Q: The target is the cellobiose-specific component IIA of a phosphotransferase system, from the Terrabacteria group.

Target sequence: MEEWNSSAEIIAMSLIANSGAARSLAFEALKKAKLAEFDAAKELMDGANSVILKAHHSQTELLQEEAQGNGHQLSILLVHAQDHFMTSLLAIDLITEMIELYSNREGERQ

Starting nanobody, numbered sequentially along its chain: EVQLVESGGGLVQAGGSLRLSCAASGFTVSTRAMGWYRQAPGKQRVVVASINTFGEINYANSVKGRFTISRDNAKNTVYLQMNSLKPEDTAVYYCARLLGHWGDVPDSWGQGTQVTVSS

The predicted pose of the binder on its target:
């Protein structure tokens, strides 16, 4: 087994941290939407999308390195980091639709 | 309320160019995947180009190298630059908002704009 290099570990930790932060902001946005605080929900979702963009940049960097022949060896840490990124992105997508649903229902009650 | 308004269609000679615009309201285009679709007479509506929230772009094989999708977040508008137009590009062109980050499922449509390419 080849030694894990610091570049791959840094990328994996960045993916985990940014994905988790983005997911937390999205769930806070959902809480605000449940309370009909839609301006606050929007600000939190803008933040979640900004943070997940940082994670996406790290993932793109890995793909480009692999395409250029400088790929990293697979590890459980790297697989775990990708799982954090993909599940957080899905959560953001679903929460986006949930917030729109709450917003539409509020408009109907007026 | 989500609204998508296309403009820029018209009649053009083969080999010519047109630029379609899709002005969006009720949401921010940078937060959604967006697409251009077209429907030729008697045919199903099909995807021509899409752009996701990360700026990653996909084109139908029939338009690669000729069409360019882009987004102007300040104007909340999506564009389709169509070059080297062919009679087979004749269709009604629709702008769509898509579900999810990578979205391939439209959830909102514009009214469409006609593009006619004469030989």
């Amino acid at each position: 087994m080849e030694e894990w290099n610091s570049s791959a570990e840094i990328i994996a930790m960045s993916l985990i941290a940014n994905s988790g932060a983005a997911r937390s902001l999205a769930f806070e946005a959902l809480k605000k939407a449940k309370l009909a605080e839609f301006d606050a929900a929007k600000e939190l979702m803008d933040g979640a999308n900004s943070v997940i963009l940082k994670a996406h940049h790290s993932q793109t960097e890995l793909l480009q390195e692999e395409a250029q022949g400088n790929g990293h060896q697979l590890s459980i840490l790297l697989v775990h980091a990708q799982d954090h990124f993909m599940t957080s992105l899905l959560a953001i997508d679903l929460i986006t639709e949930m917030i729109e649903l709450y917003s539409n229902r509020e408009g109907e009650r007026q | 309320e989500v609204q998508l308004v296309e403009s820029g269609g018209g009649l053009v000679q083969a080999g010519g160019s047109l630029r379609l615009s899709c002005a969006a309201s009720g949401f921010t285009v940078s937060t959604r995947a967006m697409g251009w679709y077209r429907q030729a007479p008697g045919k199903q509506r099909v995807v021509v180009a899409s752009i996701n929230t990360f700026g990653e772009i996909n084109y139908a094989n029939s338009v690669k190298g000729r069409f360019t999708i882009s987004r102007d977040n300040a104007k909340n508008t999506v564009y389709l630059q169509m070059n080297s137009l062919k009679p087979e590009d004749t269709a009604v062109y629709y702008c769509a908002r898509l579900l999810g980050h990578w979205g391939d499922v439209p959830d909102s449509w514009g009214q469409g704009t006609q593009v006619t390419v004469s030989s």

A: Every structure and binding outcome here is a computed prediction, not a measurement.

Q: The first step is F54Q/H101F. The binder's Phe54, in CDR2, rests against the target's Ile52, Leu53, His56 and Leu89, while its His101, in CDR3, touches target Leu89 and Asp93. Is this an improvement over the starting design?

A: No, it is a predicted setback, with no reliable placement on the target. Losing the phenylalanine's hydrophobic packing may contribute, but either mutation could be responsible.

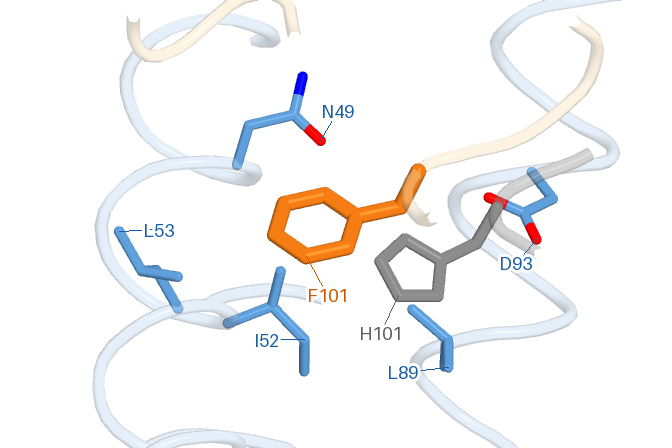
H101F near target Leu89 and Asp93, with the old side chain in gray, the new one in orange and target residues in blue. These views use one predicted model apiece and draw its polar contacts as dashes; the description keeps to bonds found in a majority of the models.

Q: R97P/L99Y changes CDR3, where Arg97 forms a salt bridge with target Glu100 and Leu99 grazes target Glu97. Does the variant hold on as well as before?

A: No, it is predicted to hold on less well, and its position is uncertain. Proline removes a favorable charge and may distort the loop, though the bulkier tyrosine could also matter.

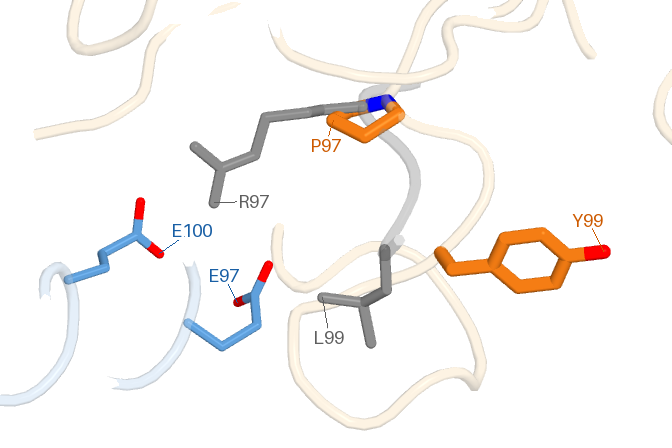
R97P/L99Y laid onto the parent's pose, beside target Glu97 and Glu100.

Q: F54R alone replaces the binder ring lying against target Ile52, Leu53, His56 and Leu89. Does it retain, exceed or fall short of the parent's binding?

A: It falls short in the prediction, and no convincing complex emerges. A charged, flexible arginine probably suits this largely hydrophobic patch poorly.

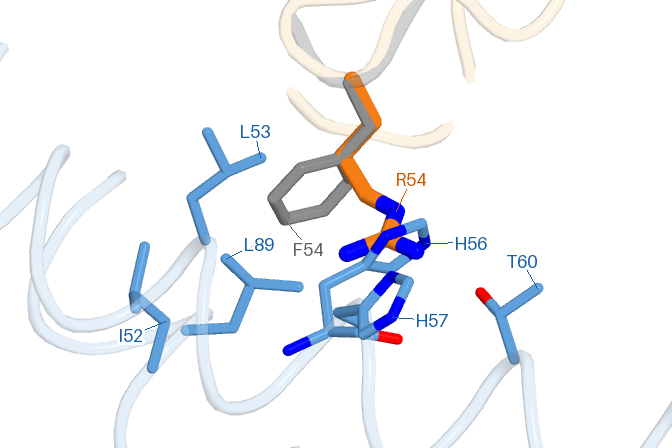
F54R laid onto the parent's pose, among target Ile52, Leu53, His56 and Leu89.

Q: I can only afford variants that improve binding. Does G100I, at a CDR3 glycine that just brushes target Asp93, qualify?

A: It doesn't; predicted binding goes down, with no dependable pose. The loop may need glycine's flexibility or lack room for a branched side chain.

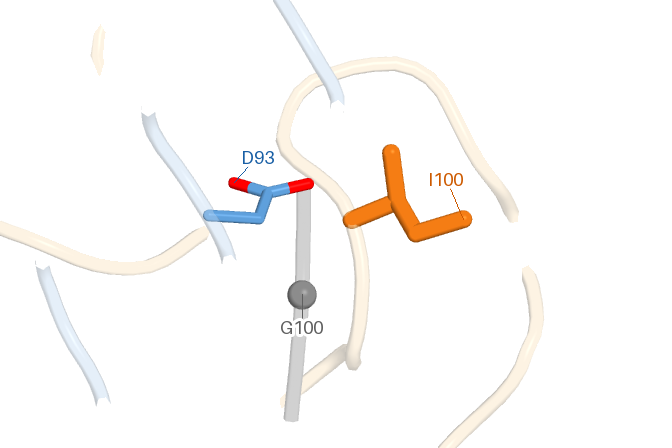
G100I beside target Asp93.

Q: R32N/F54Y alters CDR1's Arg32, salt-bridged to target Glu97 and Glu100, and the binder's Phe54 on the hydrophobic patch. Is it an improvement?

A: No, it is computed to be worse, so the starting design remains the parent. The new contacts are uncertain; the cost could come from the lost charge, a hydroxyl in nonpolar surroundings, or both.

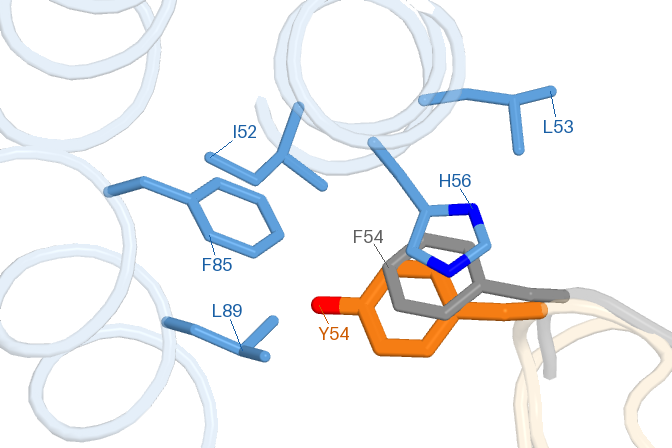
F54Y laid onto the parent's pose, near target Leu53, His56, Phe85 and Leu89.

Q: R32H/T53G replaces the same salt-bridging arginine, along with CDR2's Thr53, which has no consistent target contact. Does it hold on as well as before?

A: Yes, and it is predicted to hold on far better, becoming the parent. Binder His32 hydrogen-bonds to target Glu97, while Gly53 still makes no lasting contact. The binder's Arg97 gains a salt bridge to target Glu97, and its Trp102 now meets target Phe85. Glycine may let CDR2 settle more comfortably, but neither mutation is tested alone.

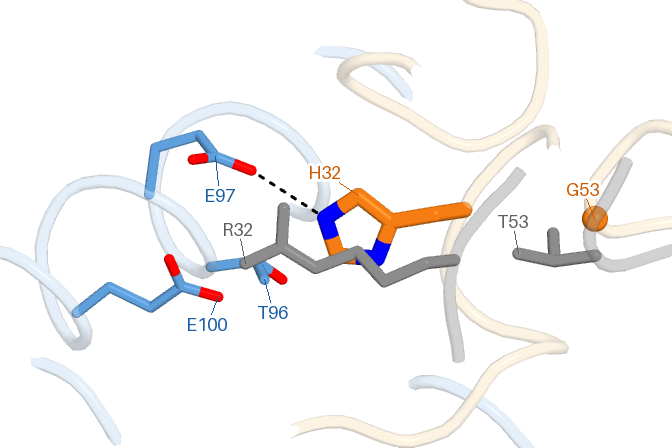
R32H/T53G with target Thr96, Glu97 and Glu100.

Q: In F27Y/H101W, CDR1's Phe27 skims target Glu100, while the binder's His101 lies against target Leu89 and hydrogen-bonds to Asp93. Does the variant match, exceed or fall short of the parent?

A: It falls far short in the prediction, with no trustworthy placement. Tryptophan may be too large for the histidine's polar niche, although F27Y could share the blame.

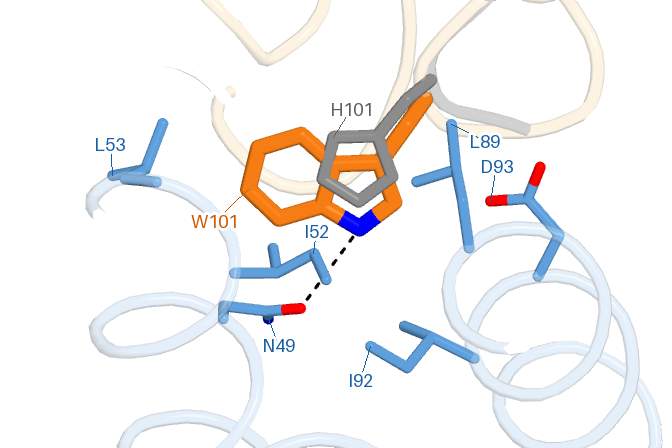
H101W among target Asn49, Leu89, Ile92 and Asp93.

Q: F54H changes the binder ring that now touches target Leu53, His56 and Leu89. Does it qualify as a gain worth paying for?

A: It doesn't; predicted binding drops sharply, and the pose is unresolved. Histidine is smaller and more polar than phenylalanine, suggesting that an aromatic ring alone is not enough here.

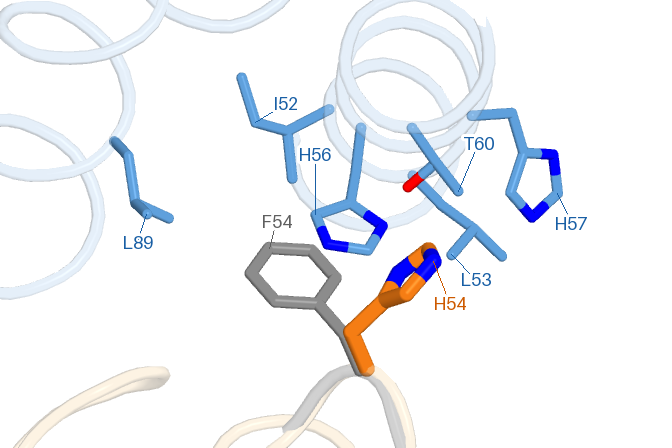
F54H laid onto the parent's pose, near target Leu53, His56 and Leu89.

Q: T31Y/H32R changes CDR1, where Thr31 lightly touches target Asn49 and Asp93, and His32 hydrogen-bonds to target Glu97. Is it an improvement?

A: Yes, a predicted improvement, and it becomes the parent. Tyr31 rests against target Asn49, and the restored Arg32 forms a salt bridge with target Glu97, which binder Arg97 no longer bridges. Broader packing and charge pairing may both help. Arginine's return also suggests that His32 is not essential to the earlier gain.

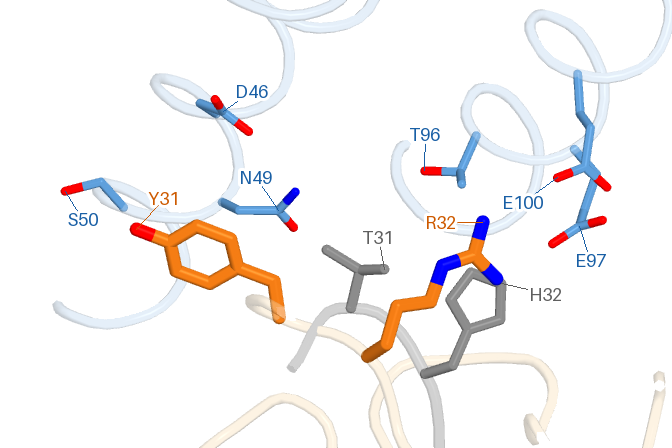
T31Y/H32R with target Asp46, Asn49, Glu97 and Glu100.

Q: With F54M replacing the binder's ring against target Leu53, His56 and Leu89, does the variant hold on as well as before?

A: No, its modelled hold is weaker. Met54 keeps target His56 and Leu89 but trades Leu53 for Phe85. Gains elsewhere, including a salt bridge from binder Arg32 to target Glu100, do not compensate. The patch seems to prefer a rigid, flat hydrophobic group to a flexible one.

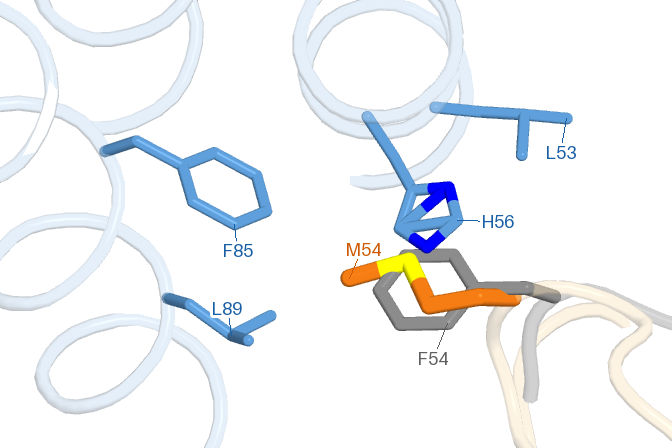
F54M among target Leu53, His56, Phe85 and Leu89.

Q: W102Y shrinks a CDR3 aromatic that leans on target Leu89. Does it retain, exceed or fall short of the parent's binding?

A: It exceeds it in the prediction and is carried forward. Tyr102 still leans on target Leu89, so the contacts do not explain the gain. A smaller ring with a polar tip may simply fit more easily.

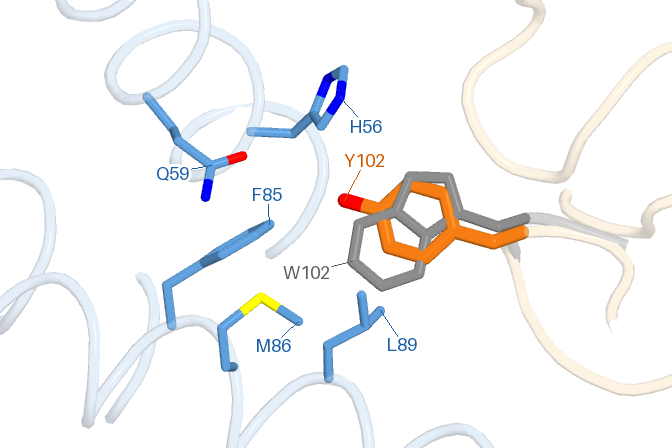
W102Y near target His56, Gln59, Phe85, Met86 and Leu89.

Q: The binder's Leu99 now lies against target Glu97, and its Tyr102 against target Leu89. If only gains make the budget, does L99Q/Y102F qualify?

A: It doesn't; computed binding falls steeply. Gln99 loses regular contact with the target, while Phe102 keeps target Leu89. The lost leucine packing is a plausible cause, but the missing hydroxyl may count too.

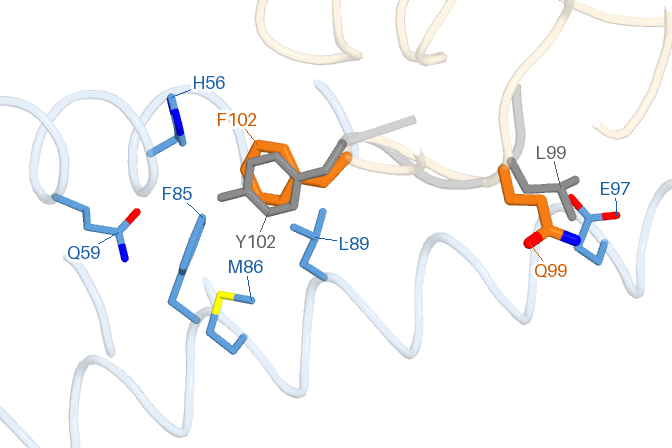
L99Q/Y102F with target His56, Leu89 and Glu97.

Q: Y102F/D107R changes that same tyrosine on target Leu89, plus CDR3's Asp107, whose negative charge sits near target Glu97 and Glu100. Is it an improvement?

A: No, it is predicted to lose ground. Yet Arg107 forms a salt bridge with target Glu97, and Phe102 touches target His56 as well as Leu89, so the contacts do not account for the loss. Both variants containing Y102F fare worse, which hints that the hydroxyl matters without isolating it.

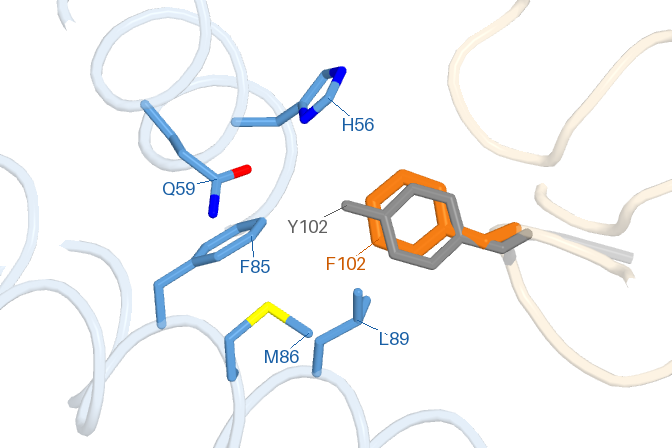
Y102F near target His56, Gln59 and Leu89.

Q: The binder's His101 hydrogen-bonds to target Asn49 and Asp93 and presses on Leu89. Does H101S hold on as well as before?

A: No, it is expected to hold on less well. Ser101 keeps the backbone and side-chain hydrogen bonds to target Asp93 but loses Asn49 and Leu89. Serine is probably too short to reach across the site.

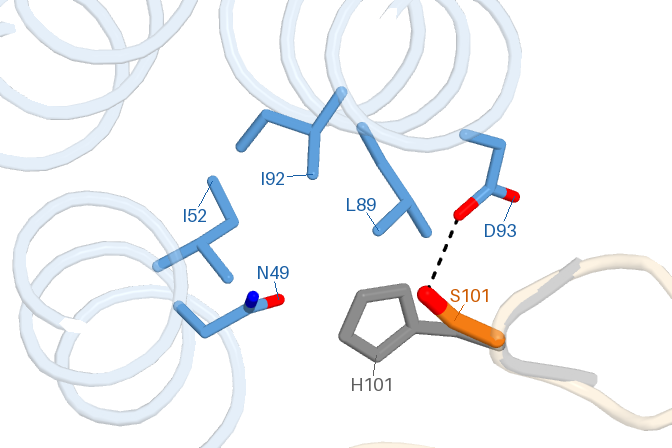
H101S among target Asn49, Leu89 and Asp93.

Q: Y31F removes the hydroxyl from the binder ring resting on target Asn49. Does it retain, exceed or fall short of the parent's binding?

A: It roughly retains it in the prediction, and the parent keeps Tyr31. Phe31 contacts target Asn49 and Ser50, suggesting that the ring matters more than the hydroxyl.

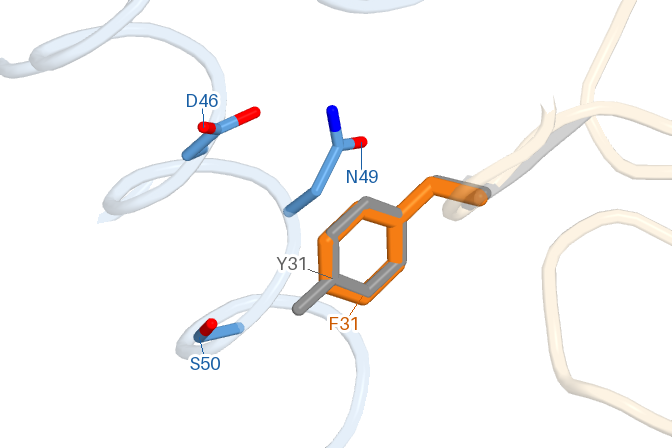
Y31F beside target Asp46, Asn49 and Ser50.

Q: Y31E swaps that ring on target Asn49 for an acidic side chain. Does it earn a place in a budget reserved for gains?

A: It doesn't; predicted binding declines. Glu31 touches and hydrogen-bonds to target Asn49, and binder Thr28 gains a hydrogen bond to target Lys42. However, the new charge lies near target Asp46, and repulsion plus the lost ring probably outweighs those bonds.

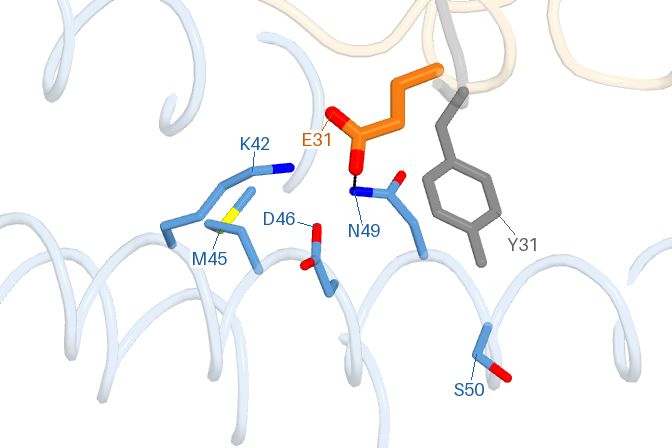
Y31E near target Lys42, Asp46 and Asn49.

Q: Y31T/I57T replaces the binder's Tyr31 on target Asn49 and CDR2's Ile57, which makes no persistent target contact. Is it an improvement?

A: No, it is a computed setback. Thr31 still touches target Asn49, Thr57 has no regular partner, and binder Tyr102 gains a hydrogen bond to target His56. Threonine may offer too little surface at position 31, though I57T could also unsettle CDR2.

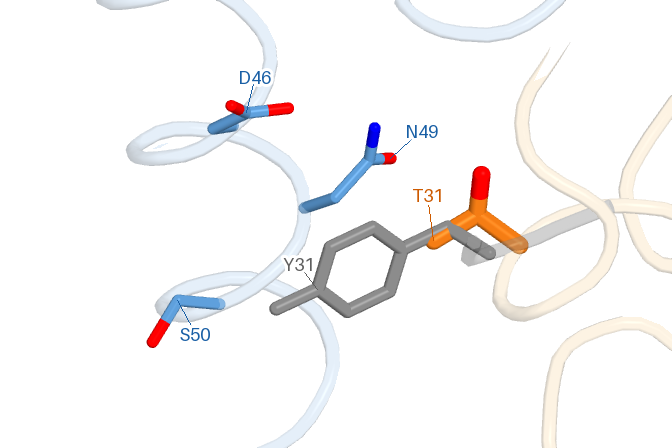
Y31T beside target Asp46, Asn49 and Ser50.

Q: Which design comes out best overall?

A: The one carrying T31Y/T53G/W102Y, predicted to bind far better than the start, with a confidently modelled interface.

Its sequence: EVQLVESGGGLVQAGGSLRLSCAASGFTVSYRAMGWYRQAPGKQRVVVASINGFGEINYANSVKGRFTISRDNAKNTVYLQMNSLKPEDTAVYYCARLLGHYGDVPDSWGQGTQVTVSS

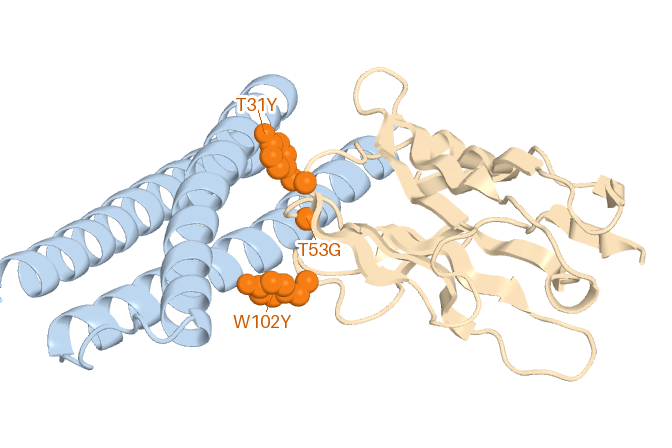
The whole final complex, with the target in pale blue, the binder in pale orange and side chains that differ from the start as orange spheres.

Q: What does this target want from a binder?

A: The predictions favor hydrophobic packing around the target's Leu53 and Leu89, with polar partners along the neighboring helical surface. Binder Phe54 covers that patch better than arginine, histidine or methionine. Binder His101 spans target Asn49, Leu89 and Asp93, and tyrosine is preferred over tryptophan at binder position 102. At binder position 31, either tyrosine or phenylalanine supplies a ring against target Asn49.

The target's acidic Glu97 and Glu100 pair with binder Arg32 and Arg97, with binder Leu99 packing alongside. Binder Gly53 accompanies the large predicted gain, possibly through loop shape.

In the binder, the predictions discourage polar or flexible replacements for Phe54, bulk at Gly100, shortening His101 and an acid at position 31. An extra salt bridge or hydrogen bond does not by itself ensure better predicted binding.